Researcher: The target is a MarR family transcriptional regulator from Lentilactobacillus: MIFLNRGIRRTERRLLRKYARQHGLAPNELLLIDTLVDFPNNSIMGLADILELNKSTVSTIAKQLINKHFVSQEVDPANHSRFQLNATAKGRQLAEGIYDAYLTELNTVFSLDQLDLNRIKDVLTIIHKRID

The starting minibinder is: MSDLEMYDDIADKLMAKVEKPSPEVEIQFKRPKRRAERAIAAGDNSPETVGDSQIELLLLILRIIDQ

This is the structural model for those sequences.
């Protein structure tokens, strides 16, 4: 389990760097966009906690992404003294395209055929029956 | 119940059992969930879509175990 997960994490990091470079972004810029797609209406502090980065680092990255039109900043309707960040339509489209490419790369790495998929389905069917 | 619906239901039930999911676990749940909801709504049961959902569920399980 631990060794398999390490291999997947290395592949994820490689793809993050690859696709960030292809779009003229730093890896942490792309990661912040991805995080906002999954955790919308977020703050600099909330993003710093999720990303495990300093607030000042996140603030700098957010400003860069706002200037590049991948992220928007709005006044928080629940607390007008605060701002919330979101991925723009441009940011969401980029994140979804990269996720699709990621799944394609994983299918290549796993090299699963139909027999393998049927075996996985059999195991998942057993889990589904028991997890209730 | 289609394969996609079964995998989506497994993911929901797994997440209900995780007391303090890490951000990595939450991301591995939320992304596949959005894709699965779109695919189910569109009636997309293609082998490619079903296979992607299997891989996504396996990754969720691994991240839950590793957290």
């Amino acid at each position: 389990m631990i060794f398999l997960n390490r291999g997947i994490r290395r592949t994820e990091r490689r793809l993050l760097r690859k696709y960030a470079r292809q779009h003229g972004l730093a890896p942490n810029e792309l990661l912040l966009i991805d995080t906002l797609v999954d955790f919308p209406n977020n703050s600099i502090m909330g993003l710093a906690d999720i990303l495990e980065l300093n607030k000042s680092t996140v603030s700098t990255i957010a400003k860069q992404l706002i200037n590049k039109h991948f992220v928007s900043q709005e006044v928080d309707p629940a607390n007008h003294s605060r701002f919330q960040l979101n991925a723009t339509a441009k940011g969401r489209q980029l994140a979804e395209g990269i996720y699709d490419a990621y799944l394609t790369e994983l299918n290549t790495v796993f090299s699963l055929d139909q027999l393998d998929l049927n075996r996985i389905k059999d195991v998942l069917t057993i889990i589904h029956k028991r997890i209730d | 119940m289609s394969d996609l619906e079964m995998y989506d239901d497994i993911a929901d039930k797994l997440m209900a059992k995780v007391e303090k999911p890490s951000p990595e676990v939450e991301i591995q749940f939320k992304r596949p969930k959005r894709r699965a909801e779109r695919a189910i709504a569109a009636g997309d049961n293609s082998p490619e879509t079903v296979g992607d959902s299997q891989i996504e569920l396996l990754l969720l399980i691994l991240r839950i175990i590793d957290q």

Modeller: Every structure and outcome here is a computed prediction, with no experimental confirmation.

Researcher: In the binder's first helix, D9 lies against the target's H128 and hydrogen bonds to it. Does D9Y do anything to predicted binding at all?

Modeller: Yes, it is predicted to weaken it, so the starting design remains the running best. The tyrosine still touches target H128 but hydrogen bonds to target D132 instead, and binder M1 loses its contact with the histidine. A small, acidic partner may suit that histidine better.

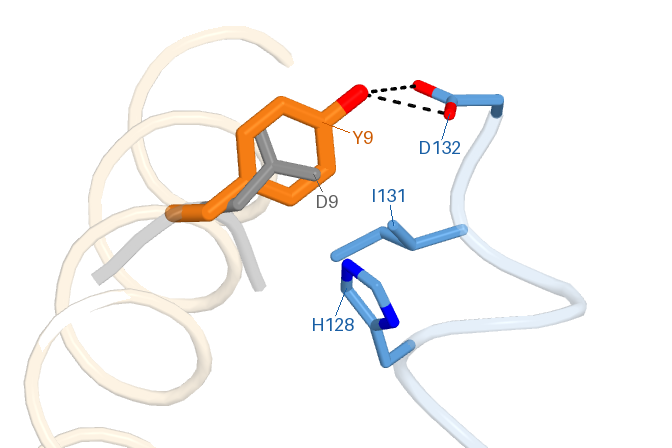
D9Y beside target H128, I131 and D132, with the old side chain gray, the new one orange and target residues blue. In every panel, a dashed line is a polar contact in that particular model; only those that persist from model to model count as bonds in the text.

Researcher: Binder P32, in the second helix, grazes target Y99. Binder E56, in the third, hydrogen bonds to that tyrosine and touches target L103. Evaluate P32L+E56A against the running best.

Modeller: It is predicted to underperform and is dropped. L32 finds no steady partner, while A56 keeps only the contact with target L103. Losing the glutamate's hydrogen bond may matter, although binder Q28 picks one up to the same tyrosine, and either change could be responsible.

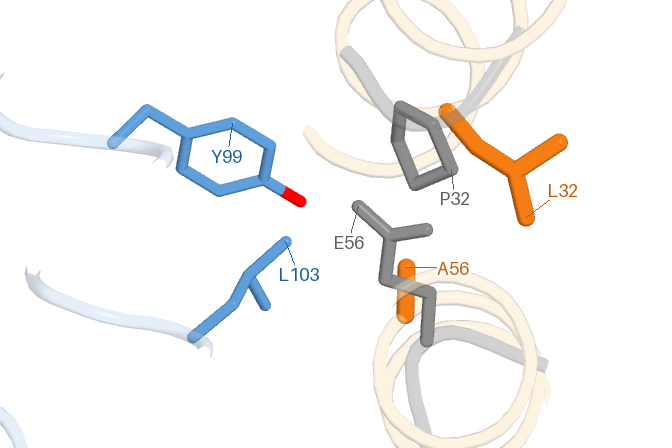
P32L+E56A with target Y99 and L103.

Researcher: G51, in the binder's third helix, has no stable contact with the target. How does G51S change predicted affinity?

Modeller: It is expected to raise it, and this mutant becomes the running best. The serine hydrogen bonds to target N107 and rests against target L117. A small polar side chain seems to fit a space that glycine leaves empty.

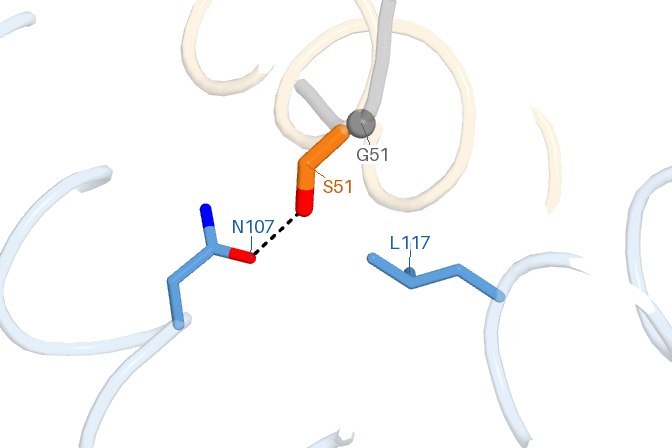
G51S with target N107 and L117.

Researcher: In the binder's second helix, R31 forms a salt bridge with target D34 and touches target Y99, while R38 just reaches target E96. How would R31H+R38I change the interaction?

Modeller: It would weaken it in the prediction, so both arginines stay. H31 hydrogen bonds to target D38 and still meets the tyrosine, but the salt bridge is gone, and I38 has no lasting contact. This acidic part of the target probably prefers long, positive side chains, though neither change is isolated.

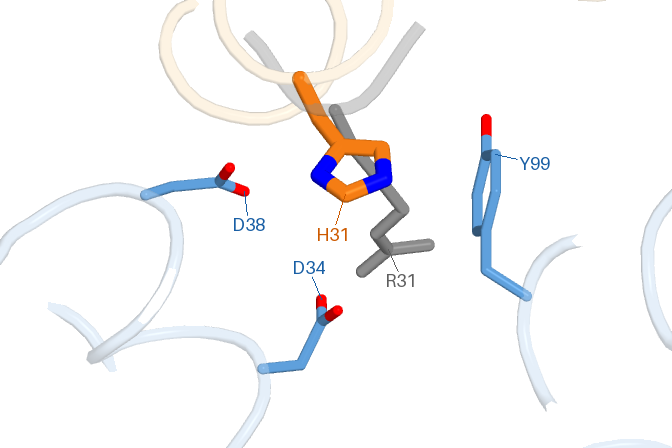
R31H with target D34, D38 and Y99.

Researcher: D3, in the binder's first helix, forms a salt bridge with target K121. Can D3V be regarded as beneficial for engaging the target?

Modeller: No, it is predicted to be severely detrimental and is discarded. The binder can no longer be placed reliably, so the valine's contacts are unknown. Valine cannot pair with a lysine's charge, which suggests that the salt bridge helps anchor this helix.

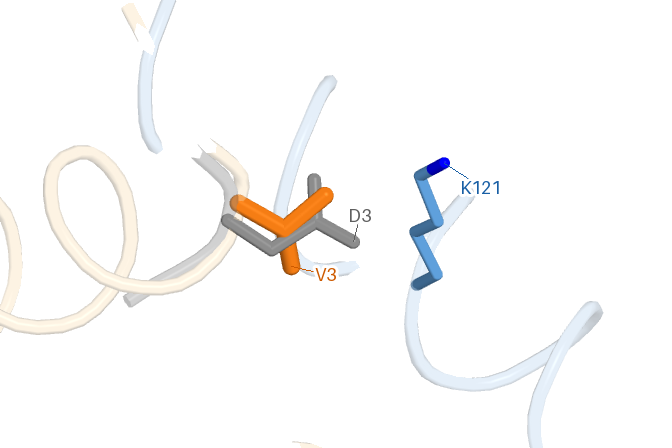
D3V with target K121.

Researcher: In the binder's third helix, D52 touches target L103 and hydrogen bonds to target N107, and L57 sits against target L124. Would D52E+L57P hurt the modelled grip?

Modeller: Yes, predicted binding is far weaker, and neither change is kept. E52 touches both of the aspartate's partners without the hydrogen bond, and P57 loses the leucine contact. Proline within a helix disrupts backbone hydrogen bonding, making it the likelier culprit, but this pair cannot establish that.

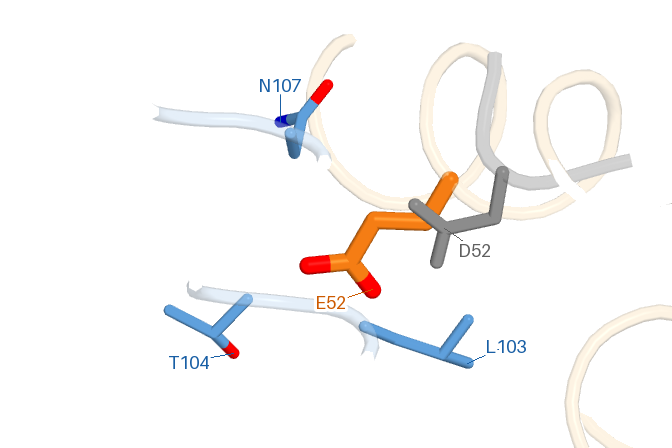
D52E with target L103, T104 and N107.

Researcher: I40, in the binder's second helix, makes no sustained contact with the target. Does I40R do anything to predicted binding?

Modeller: Yes, it is predicted to strengthen it, and I40R joins G51S in the running best. The arginine has no steady target partner either. Elsewhere, binder K13, P23 and I27 gain contacts with target D132, E52 and L31 respectively, while others disappear, including binder S51's hydrogen bond. The contacts do not clearly explain the gain.

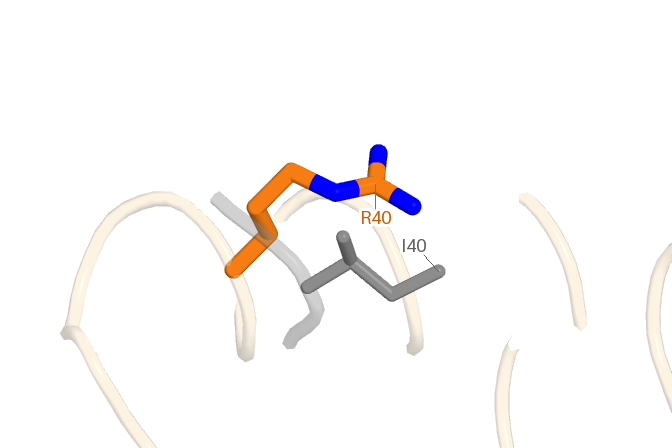
I40R, with no target residue close enough to be drawn.

Researcher: Binder P32 only brushes target Y99. Evaluate P32F on its own against the running best.

Modeller: It is expected to underperform, so the proline stays. Despite its size, the phenylalanine establishes no contact, and nearby binder R34 loses its salt bridge with target D34. The proline may shape the second helix in a way that positions its neighbours.

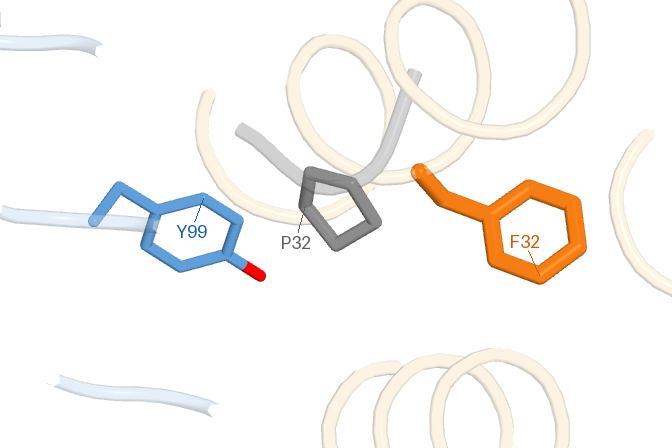
P32F with target Y99.

Researcher: D66, near the end of the binder's third helix, touches target N5. How does D66H change predicted affinity?

Modeller: It probably leaves it unchanged, by the prediction, and is not carried forward. The histidine lies against the target's M1 and I2 instead. This end of the helix seems able to trade one contact for another at little cost.

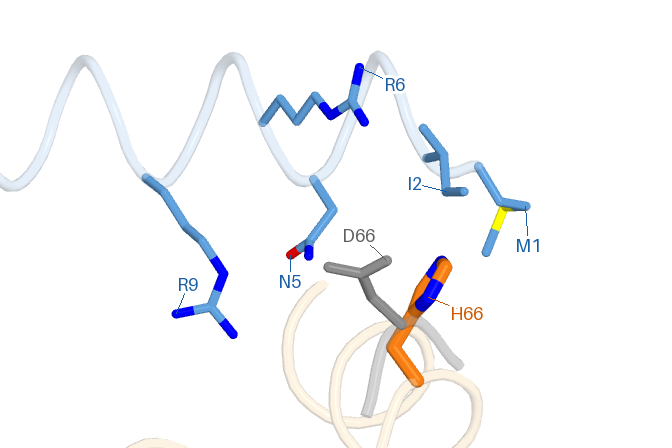
D66H with target M1, I2, N5, R6 and R9.

Researcher: Binder D52 touches target L103 and hydrogen bonds to target N107. How would D52Q change the interaction?

Modeller: It likely wouldn't change the modelled interaction, and D52 stays. Glutamine keeps the leucine contact without the hydrogen bond, so neither that bond nor the negative charge appears essential. That adds to the suspicion that proline drives the loss in D52E+L57P.

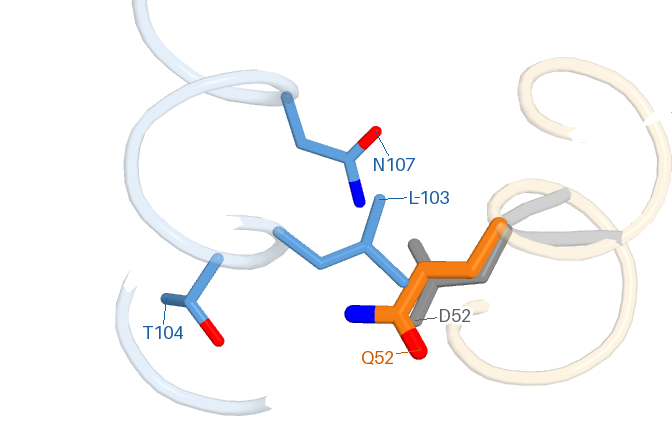
D52Q with target L103, T104 and N107.

Researcher: In the binder's third helix, Q54 touches target L117 and I120 and hydrogen bonds to the former's backbone. Binder L62 hydrogen bonds through its own backbone to target N5. Can Q54M+L62R be regarded as beneficial?

Modeller: No, the pair is predicted to be detrimental and is set aside. M54 loses the hydrogen bond but touches target L117, I120 and K121, while R62 contacts and hydrogen bonds to target N5. Binder E24 loses its salt bridge with target R9. Added positive charge may sit poorly near that arginine-rich target helix, though the two changes are not separated here.

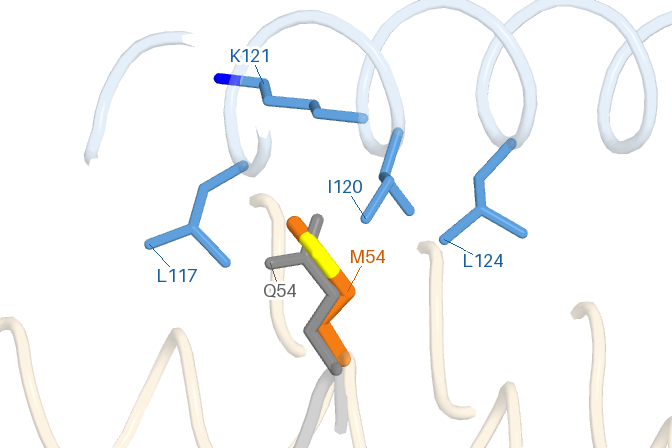
Q54M with target L117, I120, K121 and L124.

Researcher: Binder L62 has that backbone hydrogen bond to target N5. Would L62M hurt the modelled grip?

Modeller: No, binding is predicted to hold steady, and the running best keeps its leucine. Methionine preserves the backbone bond and lies against target N5 and I8. Another uncharged, hydrophobic side chain of similar size appears to serve equally well.

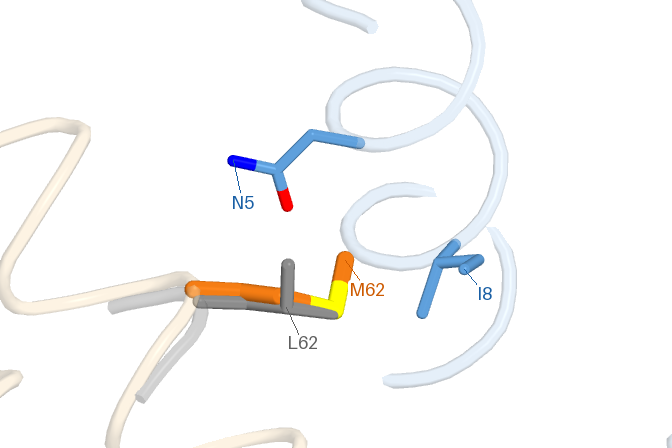
L62M with target N5 and I8.

Researcher: E24, early in the binder's second helix, forms salt bridges with target R9 and R13. Does E24H do anything to predicted binding?

Modeller: Not really, it is predicted to be neutral and is not adopted. The histidine has no stable contact, so the salt bridges go without evident cost. They may be worth little in competition with water, or new contacts, such as binder P23 and E26 with target F39, may compensate.

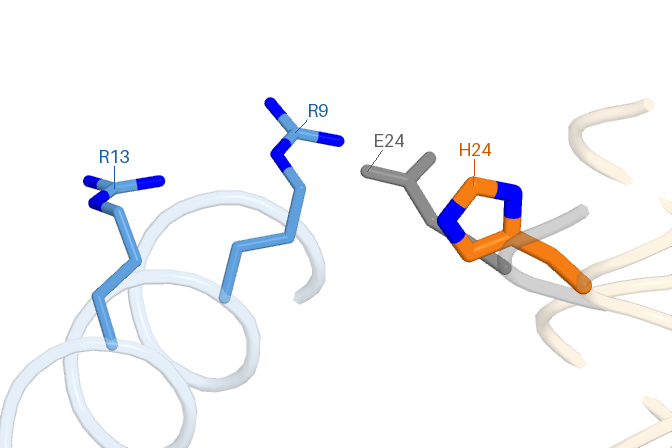
E24H with target R9 and R13.

Researcher: L59, in the binder's third helix, rests against target E12. Evaluate L59F against the running best.

Modeller: It is predicted to underperform, so the leucine remains. The ring reaches target I8, E12, L106 and F110, but binder I55 loses its own contact with that phenylalanine. The extra bulk may displace a well-seated neighbour, so touching more of the target need not mean fitting better.

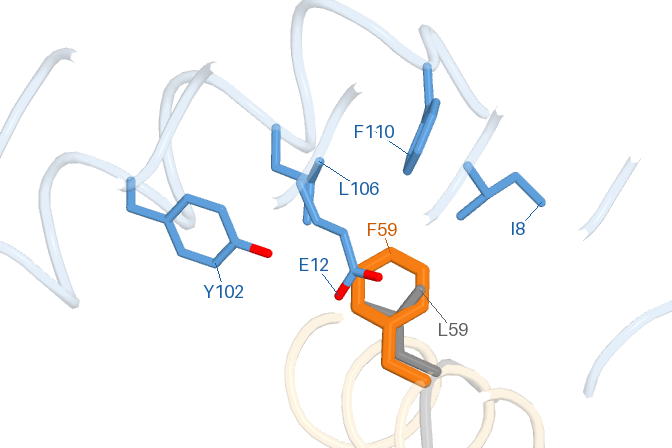
L59F with target I8, E12, Y102, L106 and F110.

Researcher: K13, in the binder's first helix, touches target I131 and forms a salt bridge with target D132. How does K13H change predicted affinity?

Modeller: It is expected to lower it, and the lysine stays. Histidine retains only the isoleucine contact, while binder L14 and K17 lose theirs with that same residue. Shorter and mostly uncharged, histidine probably cannot hold the target's acidic end as lysine does.

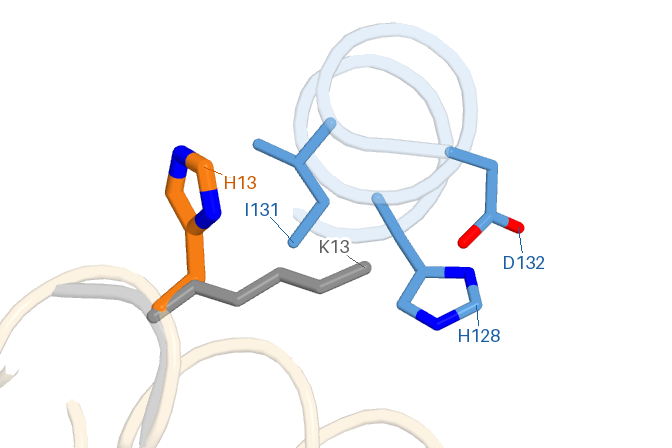
K13H with target H128, I131 and D132.

Researcher: Binder E26, in the second helix, has no steady partner in the running best. Binder Q54 touches target L117 and I120, with a hydrogen bond to the leucine's backbone. How would E26Q+Q54M change the interaction?

Modeller: It would strengthen it in the prediction, and both changes enter the running best. Q26 also lacks a steady partner. M54 gives up the hydrogen bond and spreads across target L117, I120 and K121. Methionine plausibly suits this largely hydrophobic patch, and removing a negative charge may help the second helix near the target's acids. Neither change earns the credit alone, especially as Q54M also appears in a worse mutant with L62R.

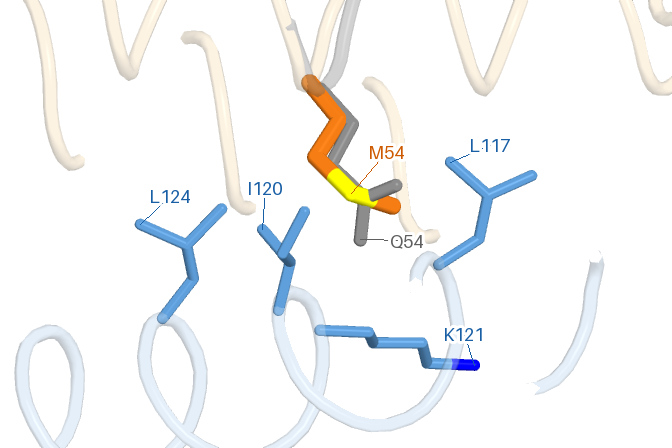
Q54M with target L117, I120, K121 and L124.

Researcher: Binder P32 still makes only glancing contact with target Y99. Can P32V be regarded as beneficial?

Modeller: No, it is predicted to be strongly detrimental and is rejected. Valine makes no lasting contact. Binder R35 leaves target Y99, though it gains a salt bridge with target D100, and binder R38 loses its salt bridge with target E96. Every mutant replacing this proline fares worse, which suggests that its effect on backbone shape matters.

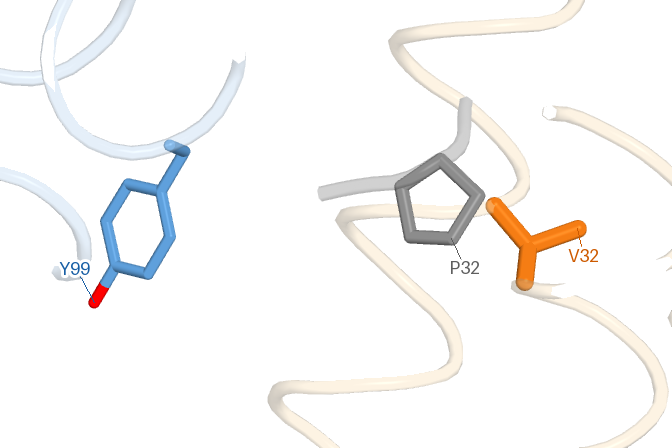
P32V with target Y99.

Researcher: In the binder's second helix, P23 sits against target L51 and E52, while A36 has no regular target contact. Would P23N+A36V hurt the modelled grip?

Modeller: Yes, it is predicted to weaken binding, so the running best stands. N23 shifts to target I50 and hydrogen bonds to its backbone, and V36 gains no partner. Binder S51 and I55 lose contact with target L117 and L112 respectively. Either change might disturb how the helices sit, outweighing the new bond.

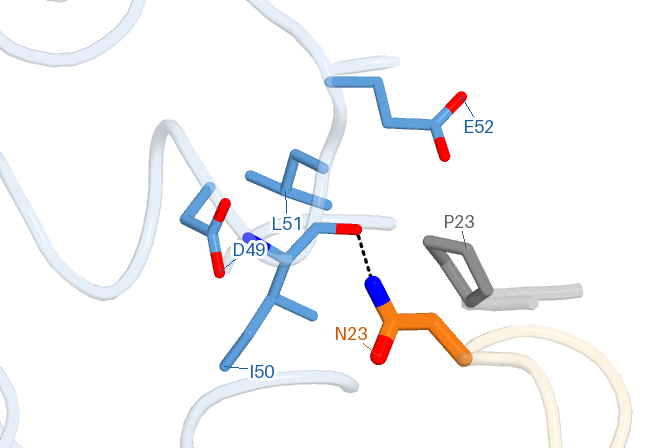
P23N with target D49, I50, L51 and E52.

Researcher: Also in the second helix, binder Q28 skims target E12, and binder E37 has no stable target contact. Does Q28F+E37A do anything to predicted binding?

Modeller: Yes, it is predicted to weaken it, and neither change is kept. F28 still only skims that glutamate, and A37 finds no partner. Binder P23 moves from target L51 and E52 to target I50, and binder I55 loses target L112. The contacts at the changed positions do not explain the decline.

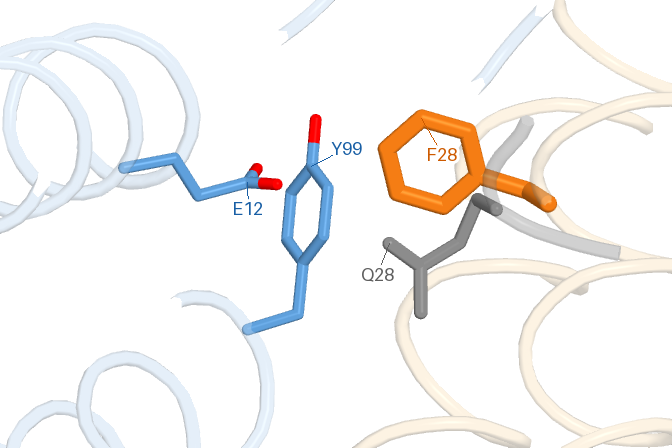
Q28F with target E12 and Y99.

Researcher: Which design is best overall?

Modeller: The one carrying E26Q+I40R+G51S+Q54M, which has a confidently modelled interface and is predicted to bind far better than the start. Its sequence is: MSDLEMYDDIADKLMAKVEKPSPEVQIQFKRPKRRAERARAAGDNSPETVSDSMIELLLLILRIIDQ

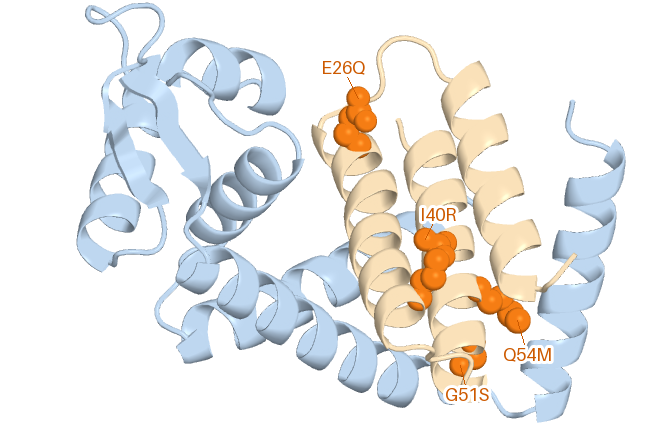
The whole final complex, with the target pale blue, the binder pale orange and the side chains that differ from the start as orange spheres.

Researcher: What does this target want from a binder?

Modeller: On the binder's first helix, the predictions favor matched polar partners: acidic D3 for target K121, D9 for target H128, and positive K13 for target D132. Among these, binder M6, Y7, I10 and L14 supply nonpolar contact along target L124, T125, H128 and I131.

On the second helix, they favor keeping P32, along with arginines facing the target's acids: binder R31 and R34 toward target D34 and D38, and binder R38 toward target E96 and D100. Arginine is also favored at binder position 40, without steady contact of its own.

On the third helix, they favor a small serine at 51 beside target L117, and aliphatic side chains at 55, 57 and 58 against target F110, L112, I120 and L124. Methionine at 54 is supported only together with E26Q, and binder E56 retains a hydrogen bond to target Y99. Binder positions 24, 52, 62 and 66 each tolerate a substitution without gain.

The predictions argue against removing the charges at binder positions 3, 9 and 13, replacing P32, or putting a bulky ring at 59. With less certainty, because the changes come in pairs, they also disfavor proline at 57 and positive charge at 62.